# Fitting a minibinder to endonuclease NucS

NucS is a DNA-cutting enzyme, here from the archaeal family Desulfurococcaceae. The site in question is mostly a stretch of beta sheet, where hydrophobic side chains lie beside a glutamate, bordered by loops and a helical region bearing further charges.

Target sequence: MAPVNEPLILEKPDPAALPDLIRRAIGERNTVIVIGECSVEYEGRSTSRLGKGDRVLMIKQDGSVLVHRPTGYSPVNWQPDTSVIEAWINERGELSILAVRSKPREVLNISFSRVDSVIIARLRDDAEFTMYLDEAEMKRVLVGNPELIEPGFRVVEDEKRLGSGQADIYGVDKEGRPVIVELKRITASRDAVLQLYGYVKAYEATYGKRPRGILIAPSFSPSAIETLLRLQLEYRQVDLRELYRLAVEKGLRRSLLEYGRRPGERERGTGEKTRHE

Starting minibinder, 92 residues: MLFIEAEFYDADGRVPAKTRRVEIDRPVTVEEALRYFPEEVGDREWDSYPFPMLHRLPDGSLVRGELAIFESDDGRIIKLKLLSDDPDALRR

This is the structural model for those sequences.
Amino acid sequence: MAPVNEPLILEKPDPAALPDLIRRAIGERNTVIVIGECSVEYEGRSTSRLGKGDRVLMIKQDGSVLVHRPTGYSPVNWQPDTSVIEAWINERGELSILAVRSKPREVLNISFSRVDSVIIARLRDDAEFTMYLDEAEMKRVLVGNPELIEPGFRVVEDEKRLGSGQADIYGVDKEGRPVIVELKRITASRDAVLQLYGYVKAYEATYGKRPRGILIAPSFSPSAIETLLRLQLEYRQVDLRELYRLAVEKGLRRSLLEYGRRPGERERGTGEKTRHE
Amino acid sequence: MLFIEAEFYDADGRVPAKTRRVEIDRPVTVEEALRYFPEEVGDREWDSYPFPMLHRLPDGSLVRGELAIFESDDGRIIKLKLLSDDPDALRR
């Protein structure tokens, strides 16, 4: 059987037909999922056994092997970077799957007393993982790094009350002129421009001098740019990925990789991590 | 008839670099079976992981055999099966 655009799904298959199917799927770099009742034996730096229970076995396209119980988000057994995966029928007529990792030496043997289903699929995921700050985080980064707004900019007050609302940032430029800054985490619309303009006019009404107004966003609609120019307001495009990177470097936010790795959890693909991590 | 089927993997290989099938005239252990492949086995030391198995013949019957995974200290793998085409397998 060759990999196809659609997954192959077998329900309650005859176990005797599975070894050749699974071996071919792994050689063709497919994802293999087996659902059923199994027992697990592990030998590596230590030895463990897990008795029969309902489980999901996943063999990933990179050779990672995972065994999950019905509850919990962590696998009870896992082995990254296997050197060899083999499938056969044992003396009891059960599907057995062996995963061997050579460095360090680890052997994981999974025997299915009952196979409920098998799924074989070729998965593709080329997407880049992207994390963005929320608006409060975005404001904290910019307040802490006012040069990202413009050279010489100094923050006087965040959340300045103007009229019936609050401007995100109030500051002064290098010549001492007042500046009102409004932030958007998404593409700024004409409505965002009108909001900024409202703050500019409220400031002028209160203090007798028109401030500069700057709208900061990752992108701007054509109608927003047109309106900014007509109302003599300024804008600055920011890269949210760069702001995220800066937030992580300054300790304002943990990275996804640091969040997923707790102190002391540095091992990869060892038996300790497969059984007791 | 008795057969040895062997697949030979380079270090970190996911598909066999070589596959051999040999007829034999008497039962052997999986360790004795390695002697049929002197070039591939060489003078390396091999760890053995043997497992009893059943395999299905074309007529659907199941026959006893043995699977062994051999691993060298430099990460080479031999998958070896001792097989028979005699349909007197366990039938239950």

At the start, the binder's third strand lies along the target's W88 and I89, while its fourth and fifth strands cover the target's V84, E86 and L98. Each round makes a few swaps in the baseline, the best design so far. All structures are computed, and every effect on binding comes from a calculated score rather than an experiment.

## Around the target's W88

Round 1 makes D47P in strand 3 and L67M in strand 4, and comes out behind in the prediction. The binder's L67 originally rests against the target's E86 and W88, while D47 only grazes the target's R105. The variant cannot be placed reliably, so its contacts are unknown. Proline may disturb the strand, but either swap could be responsible. Both are dropped.

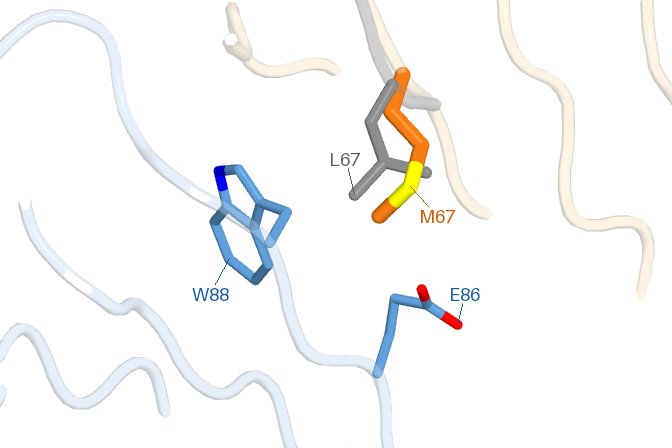
The binder's L67M beside the target's E86 and W88, with the old side chain gray, the new one orange and target residues blue. Only one of the repeated predictions is pictured each time, with dashes for its possible hydrogen bonds; the discussion ignores those that don't recur across predictions.

Round 2 combines E7D, S48V, F51W and L82I, and the score is essentially unchanged. At binder position 51, tryptophan keeps the target's W88 and L98 and also reaches its V107. The shorter D7, however, loses a salt bridge to the target's R23, and the other two positions make no lasting contact. Gain and loss may cancel, and the baseline stays.

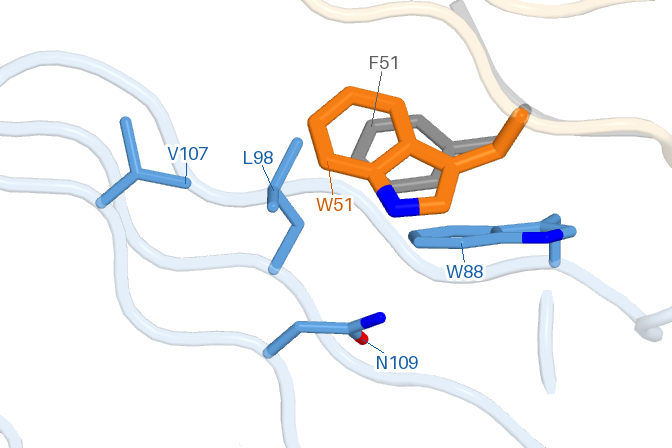
The binder's F51W among the target's W88, L98, V107 and N109.

Round 3, with F51Y and R64K, is predicted to strengthen binding. The new tyrosine lies against the target's W88 and L98 just as phenylalanine does, and the lysine gives up a faint touch on the target's E91. Elsewhere, the binder's E71 gains a hydrogen bond to the target's S83. These contacts do not clearly explain the gain. Both swaps are carried forward.

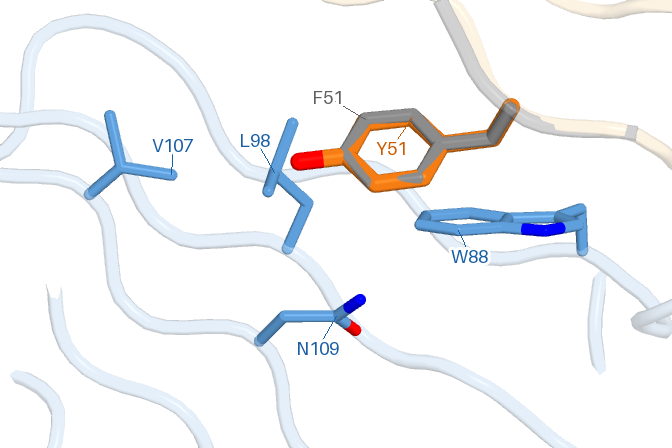
The binder's F51Y with the target's W88, L98, V107 and N109.

## The patch near the target's V84 and V100

Round 4 puts S61T, I69M and E71I into strand 4, and comes out ahead in the prediction. Methionine at binder position 69 keeps the target's V84 and E86 and extends to its L98 and V100. At position 71, glutamate's hydrogen bond to the target's S83 and salt bridge to its R105 give way to isoleucine nestled against the target's V100, S102 and R105. Position 61 has no stable contact. Better coverage of hydrophobic surface is a plausible reason, though no swap is isolated. All three join the baseline.

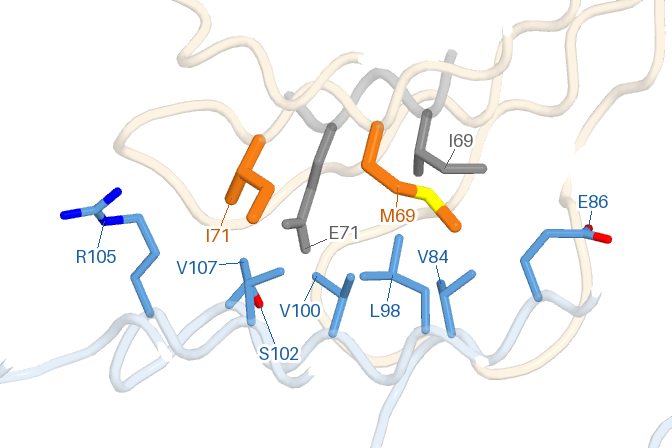
The binder's E71I and I69M facing the target's V84, E86, L98, V100, S102 and R105.

Round 5 tries Y9F, Y49F, I71Q and K81Y, a set that is far inferior by the score. Binder position 49 loses the target's V107, position 71 loses the target's S102, and position 81 trades a salt bridge with the target's E86 for a hydrogen bond and packing. The new F9 still meets the target's V84. Several small losses may add up, and nothing is kept.

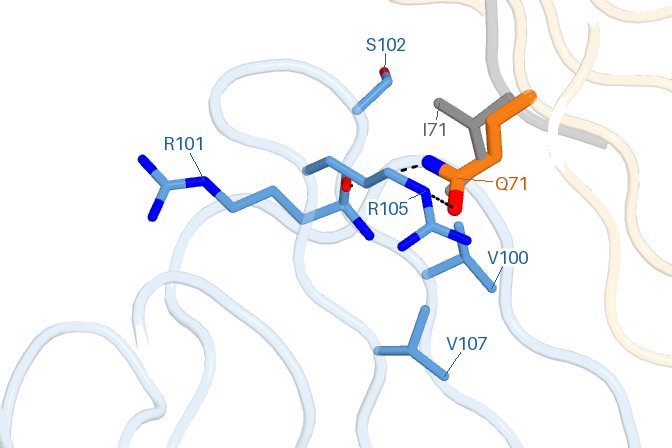
The binder's I71Q near the target's V100, S102 and R105.

In round 6, Y9I, L54T and I71Y are predicted to weaken binding greatly. Binder positions 9 and 54 keep their partners, but Y71 loses the target's S102. The binder's M69 also slips off the target's E86 and V100, and its Y49 off the target's V107. Perhaps the larger ring at 71 displaces its neighbors, although the other swaps may matter as much. The baseline stands.

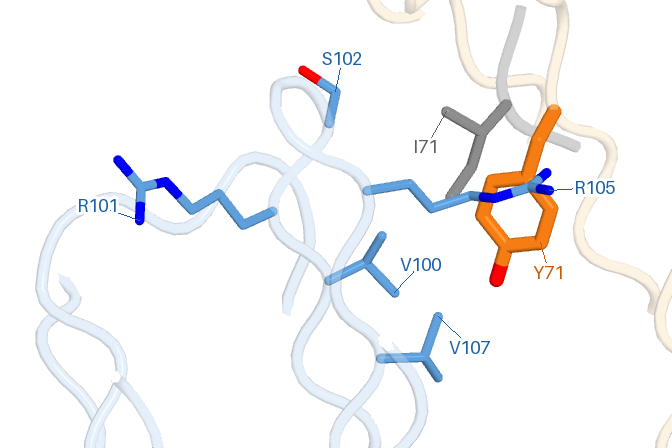
The binder's I71Y near the target's V100, S102 and R105.

## The strand edge by the target's I89 and E91

Round 7 brings D47Y and L54F, and finishes about level in the prediction. The binder's F54 preserves the backbone hydrogen bond and packing with the target's I89, adding contact with the target's E91. Tyrosine at 47 leans on the target's R105 in place of a salt bridge. The extra bulk brings no clear benefit and is not adopted.

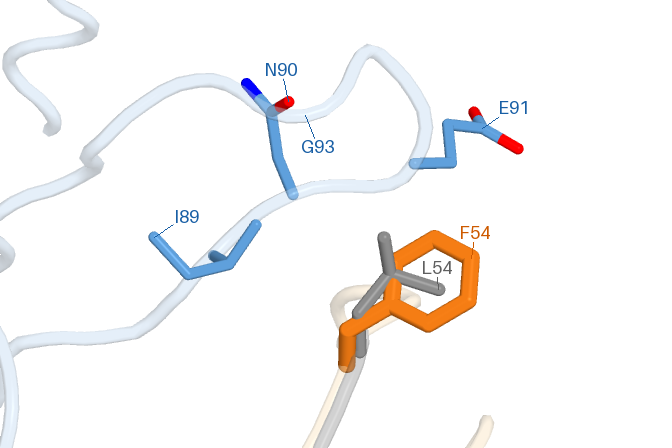
The binder's L54F alongside the target's I89, N90, E91 and G93.

Round 8 pairs P52R with K81E, leaving predicted binding about the same. Arginine retains proline's contact with the target's E91 and adds a salt bridge to it. Meanwhile, glutamate at 81 replaces an attraction to the target's E86 with a like charge. The two effects may offset each other, and neither swap is retained.

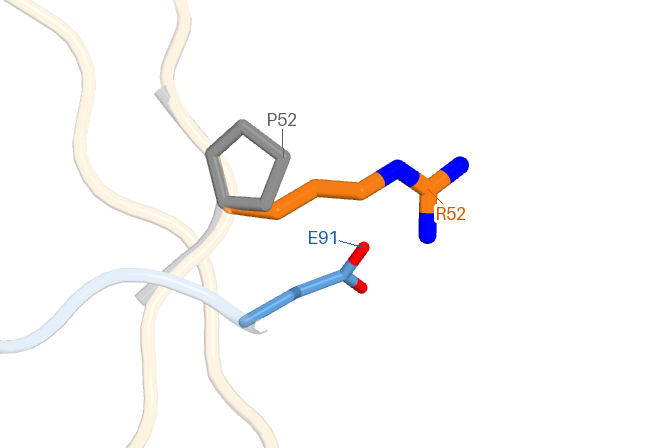
The binder's P52R next to the target's E91.

With P52G and R56L, round 9 comes out far behind in the prediction. In the baseline, the binder's P52 touches the target's E91 and forms a backbone hydrogen bond with the target's W88, while R56 rests on the target's A16. No trustworthy arrangement emerges for the variant. Glycine's flexibility could loosen the strand, but losing the charge at 56 might also count. Both are discarded.

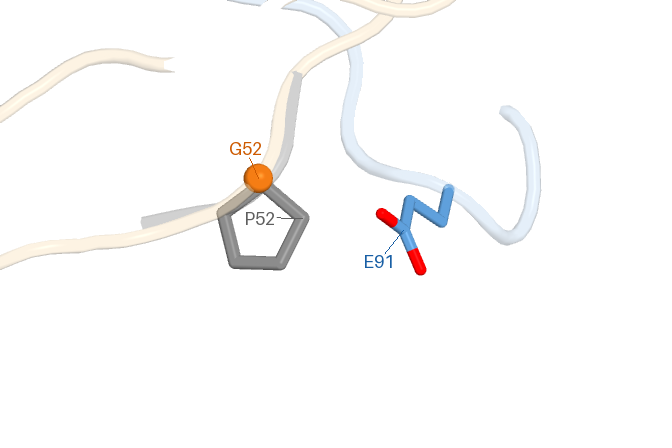
The binder's P52G next to the target's E91.

## The target's E86 and the flanking loops

Round 10 introduces G13A, T19S, R56K and K79M, and the result is superior by the score. In strand 5, methionine at 79 gives up lysine's salt bridge to the target's E86, stays against that residue and reaches the target's L98. The binder's M69 shifts from the target's V84 and E86 toward its V107, and the binder's I77 picks up the target's V100. The other swapped residues make little or no contact. Hydrophobic packing may be worth more here than the charge pair, though the credit belongs to the group. All four enter the baseline.

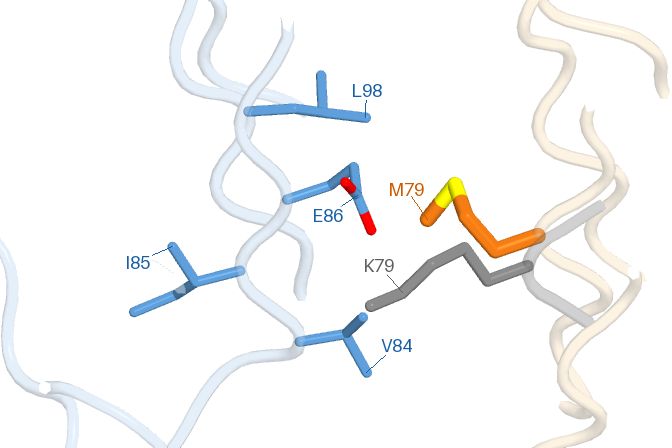
The binder's K79M over the target's V84, I85, E86 and L98.

Round 11 tests E7K and R14K, with no appreciable change in the score. Binder position 7 loses its salt bridge to the target's R23. In the binder's loop, K14 avoids arginine's close approach to the target's positive R29 and hydrogen bonds to the target's backbone at T82 as well as D62. It looks like an even trade, and the baseline is unchanged.

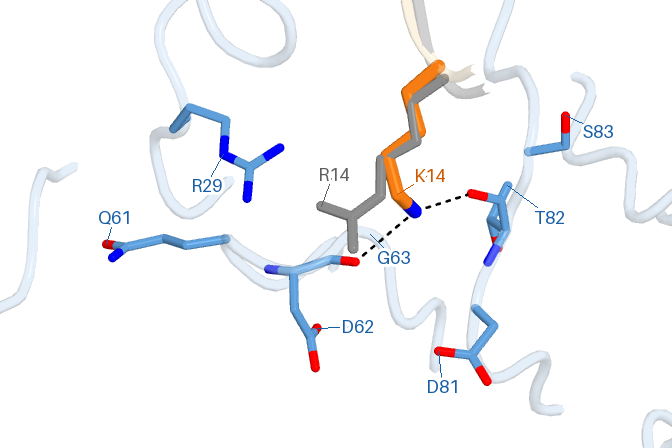
The binder's R14K among the target's R29, D62, T82 and S83.

D12G and L80I, in round 12, roughly tie with the baseline in the prediction. The binder's loop position 12 only skims the target around S102 with either residue, and position 80 makes no persistent contact. That fits a peripheral role for both, and neither swap is taken up.

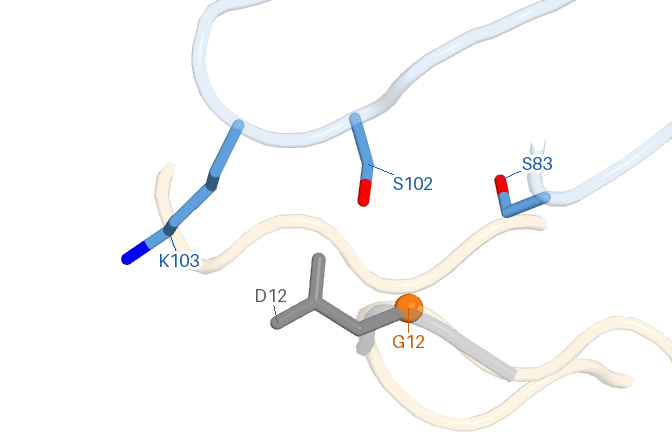
The binder's D12G near the target's S83, S102 and K103.

## Across the sheet and its rim

Round 13 makes Y9S, D12L and M53V, which together are predicted to weaken binding sharply. The small serine at 9 hardly reaches the target's V84, where tyrosine sits snugly. Valine at 53 still meets the target's W88, and L12 has no regular partner. Hydrogen bonds to the target's D62 and R105 also disappear. Lost packing in the binder's first strand may contribute, and the set is rejected.

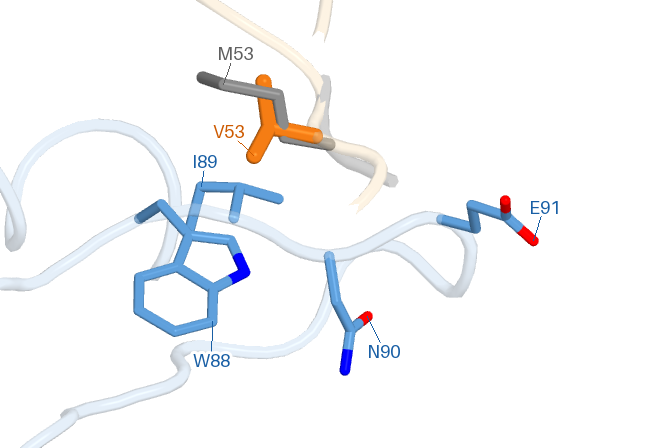
The binder's M53V beside the target's W88, I89, N90 and E91.

Round 14 combines D12L with L62F and is about equal by the score. The binder's F62 settles against the target's A16, which leucine only brushes, while position 12 stays at the fringe. The baseline remains, but the result suggests that the previous round's loss owes more to Y9S or M53V than to D12L.

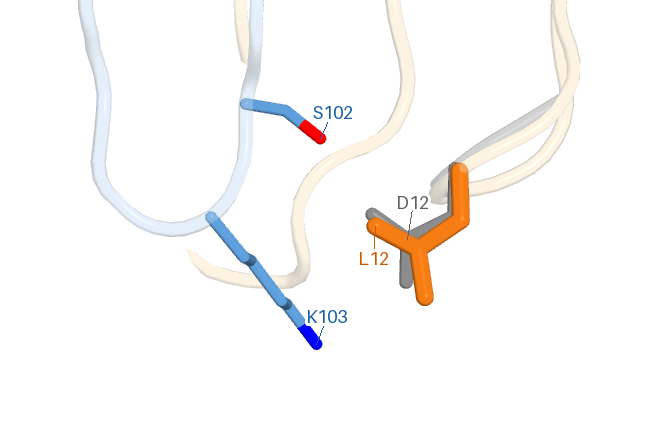
The binder's D12L near the target's S102 and K103.

Round 15 applies Y9E, D12N, I71W and D74W, and comes out far behind in the prediction. In the baseline, binder positions 9 and 71 contact the target's V84 and R105 respectively, and position 74 has a backbone hydrogen bond with the target's K103. The variant's placement is too uncertain to read. A charge facing valine, or crowding from the tryptophans, could be the cause. None is kept.

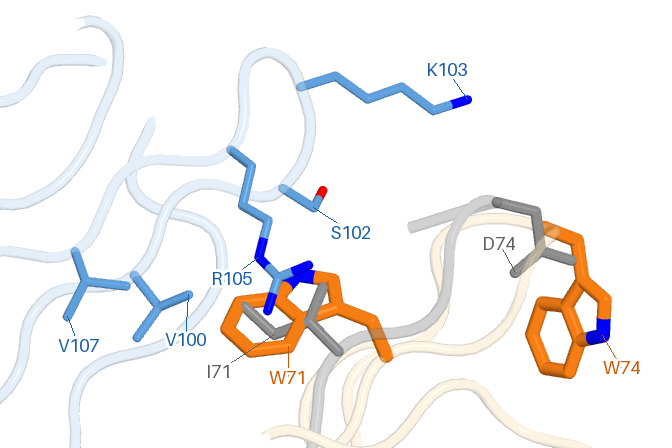
The binder's I71W and D74W by the target's V100, S102, K103 and R105.

In round 16, L54G and K81M prove far inferior by the score. Glycine still hydrogen bonds to the target's backbone at I89, and now at N90, but has no side chain to lay against I89. Methionine at 81 loses the salt bridge to the target's E86. Since round 8 tolerates losing that bridge, albeit while gaining another, the missing leucine is a reasonable suspect. Both swaps are dropped.

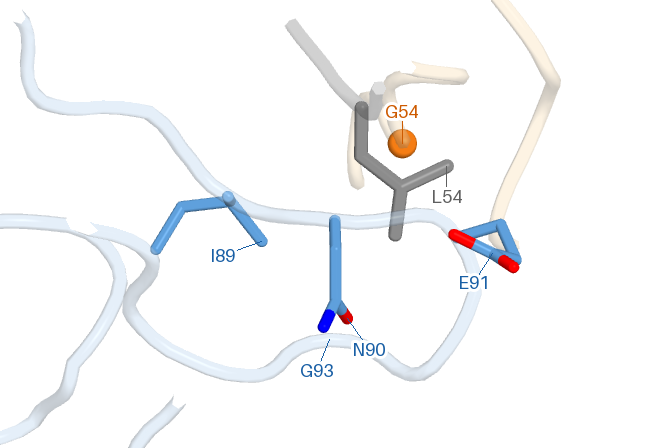
The binder's L54G alongside the target's I89, N90, E91 and G93.

## What the NucS surface wants

The best design is the one from round 10, far ahead of the start in the prediction. It carries G13A, T19S, F51Y, R56K, S61T, R64K, I69M, E71I and K79M, and its interface is modelled with confidence.

Final sequence: MLFIEAEFYDADARVPAKSRRVEIDRPVTVEEALRYFPEEVGDREWDSYPYPMLHKLPDGTLVKGELAMFISDDGRIIMLKLLSDDPDALRR

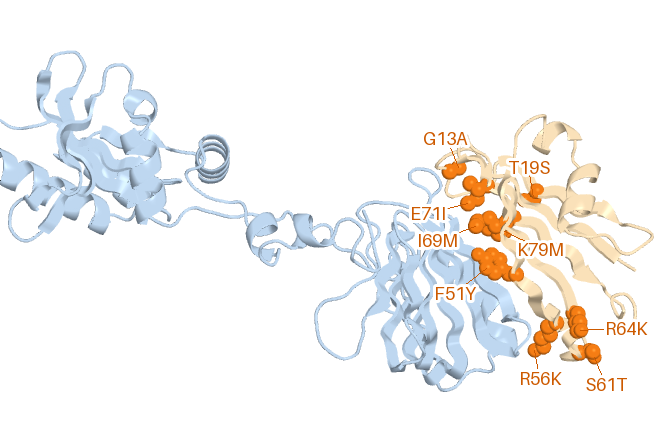
The whole final complex, with the target pale blue, the binder pale orange and side chains that differ from the start as orange spheres.

The predictions favor broad hydrophobic coverage of the target's sheet, although swaps made in groups leave individual preferences tentative. An aromatic ring at binder position 51, with M53 and L67, covers the target's W88. Flexible methionines at binder positions 69 and 79, with I77, cover the region around the target's L98 and V100. At binder position 54, leucine or phenylalanine supplies packing alongside the backbone pairing with the target's I89.

The predictions also favor keeping the binder's Y9 against the target's V84 and its I71 against the target's R105. Every round replacing either falls far behind, though I71 is never replaced without Y9. Salt bridges from the binder's E7, D47 and K81 reach the target's R23, R105 and E86 respectively, yet each can be traded away in some combination at little predicted cost. The changes to avoid are those seen in losing designs: glycine at binder positions 52 or 54, proline at 47, and glutamine or a large aromatic at 71.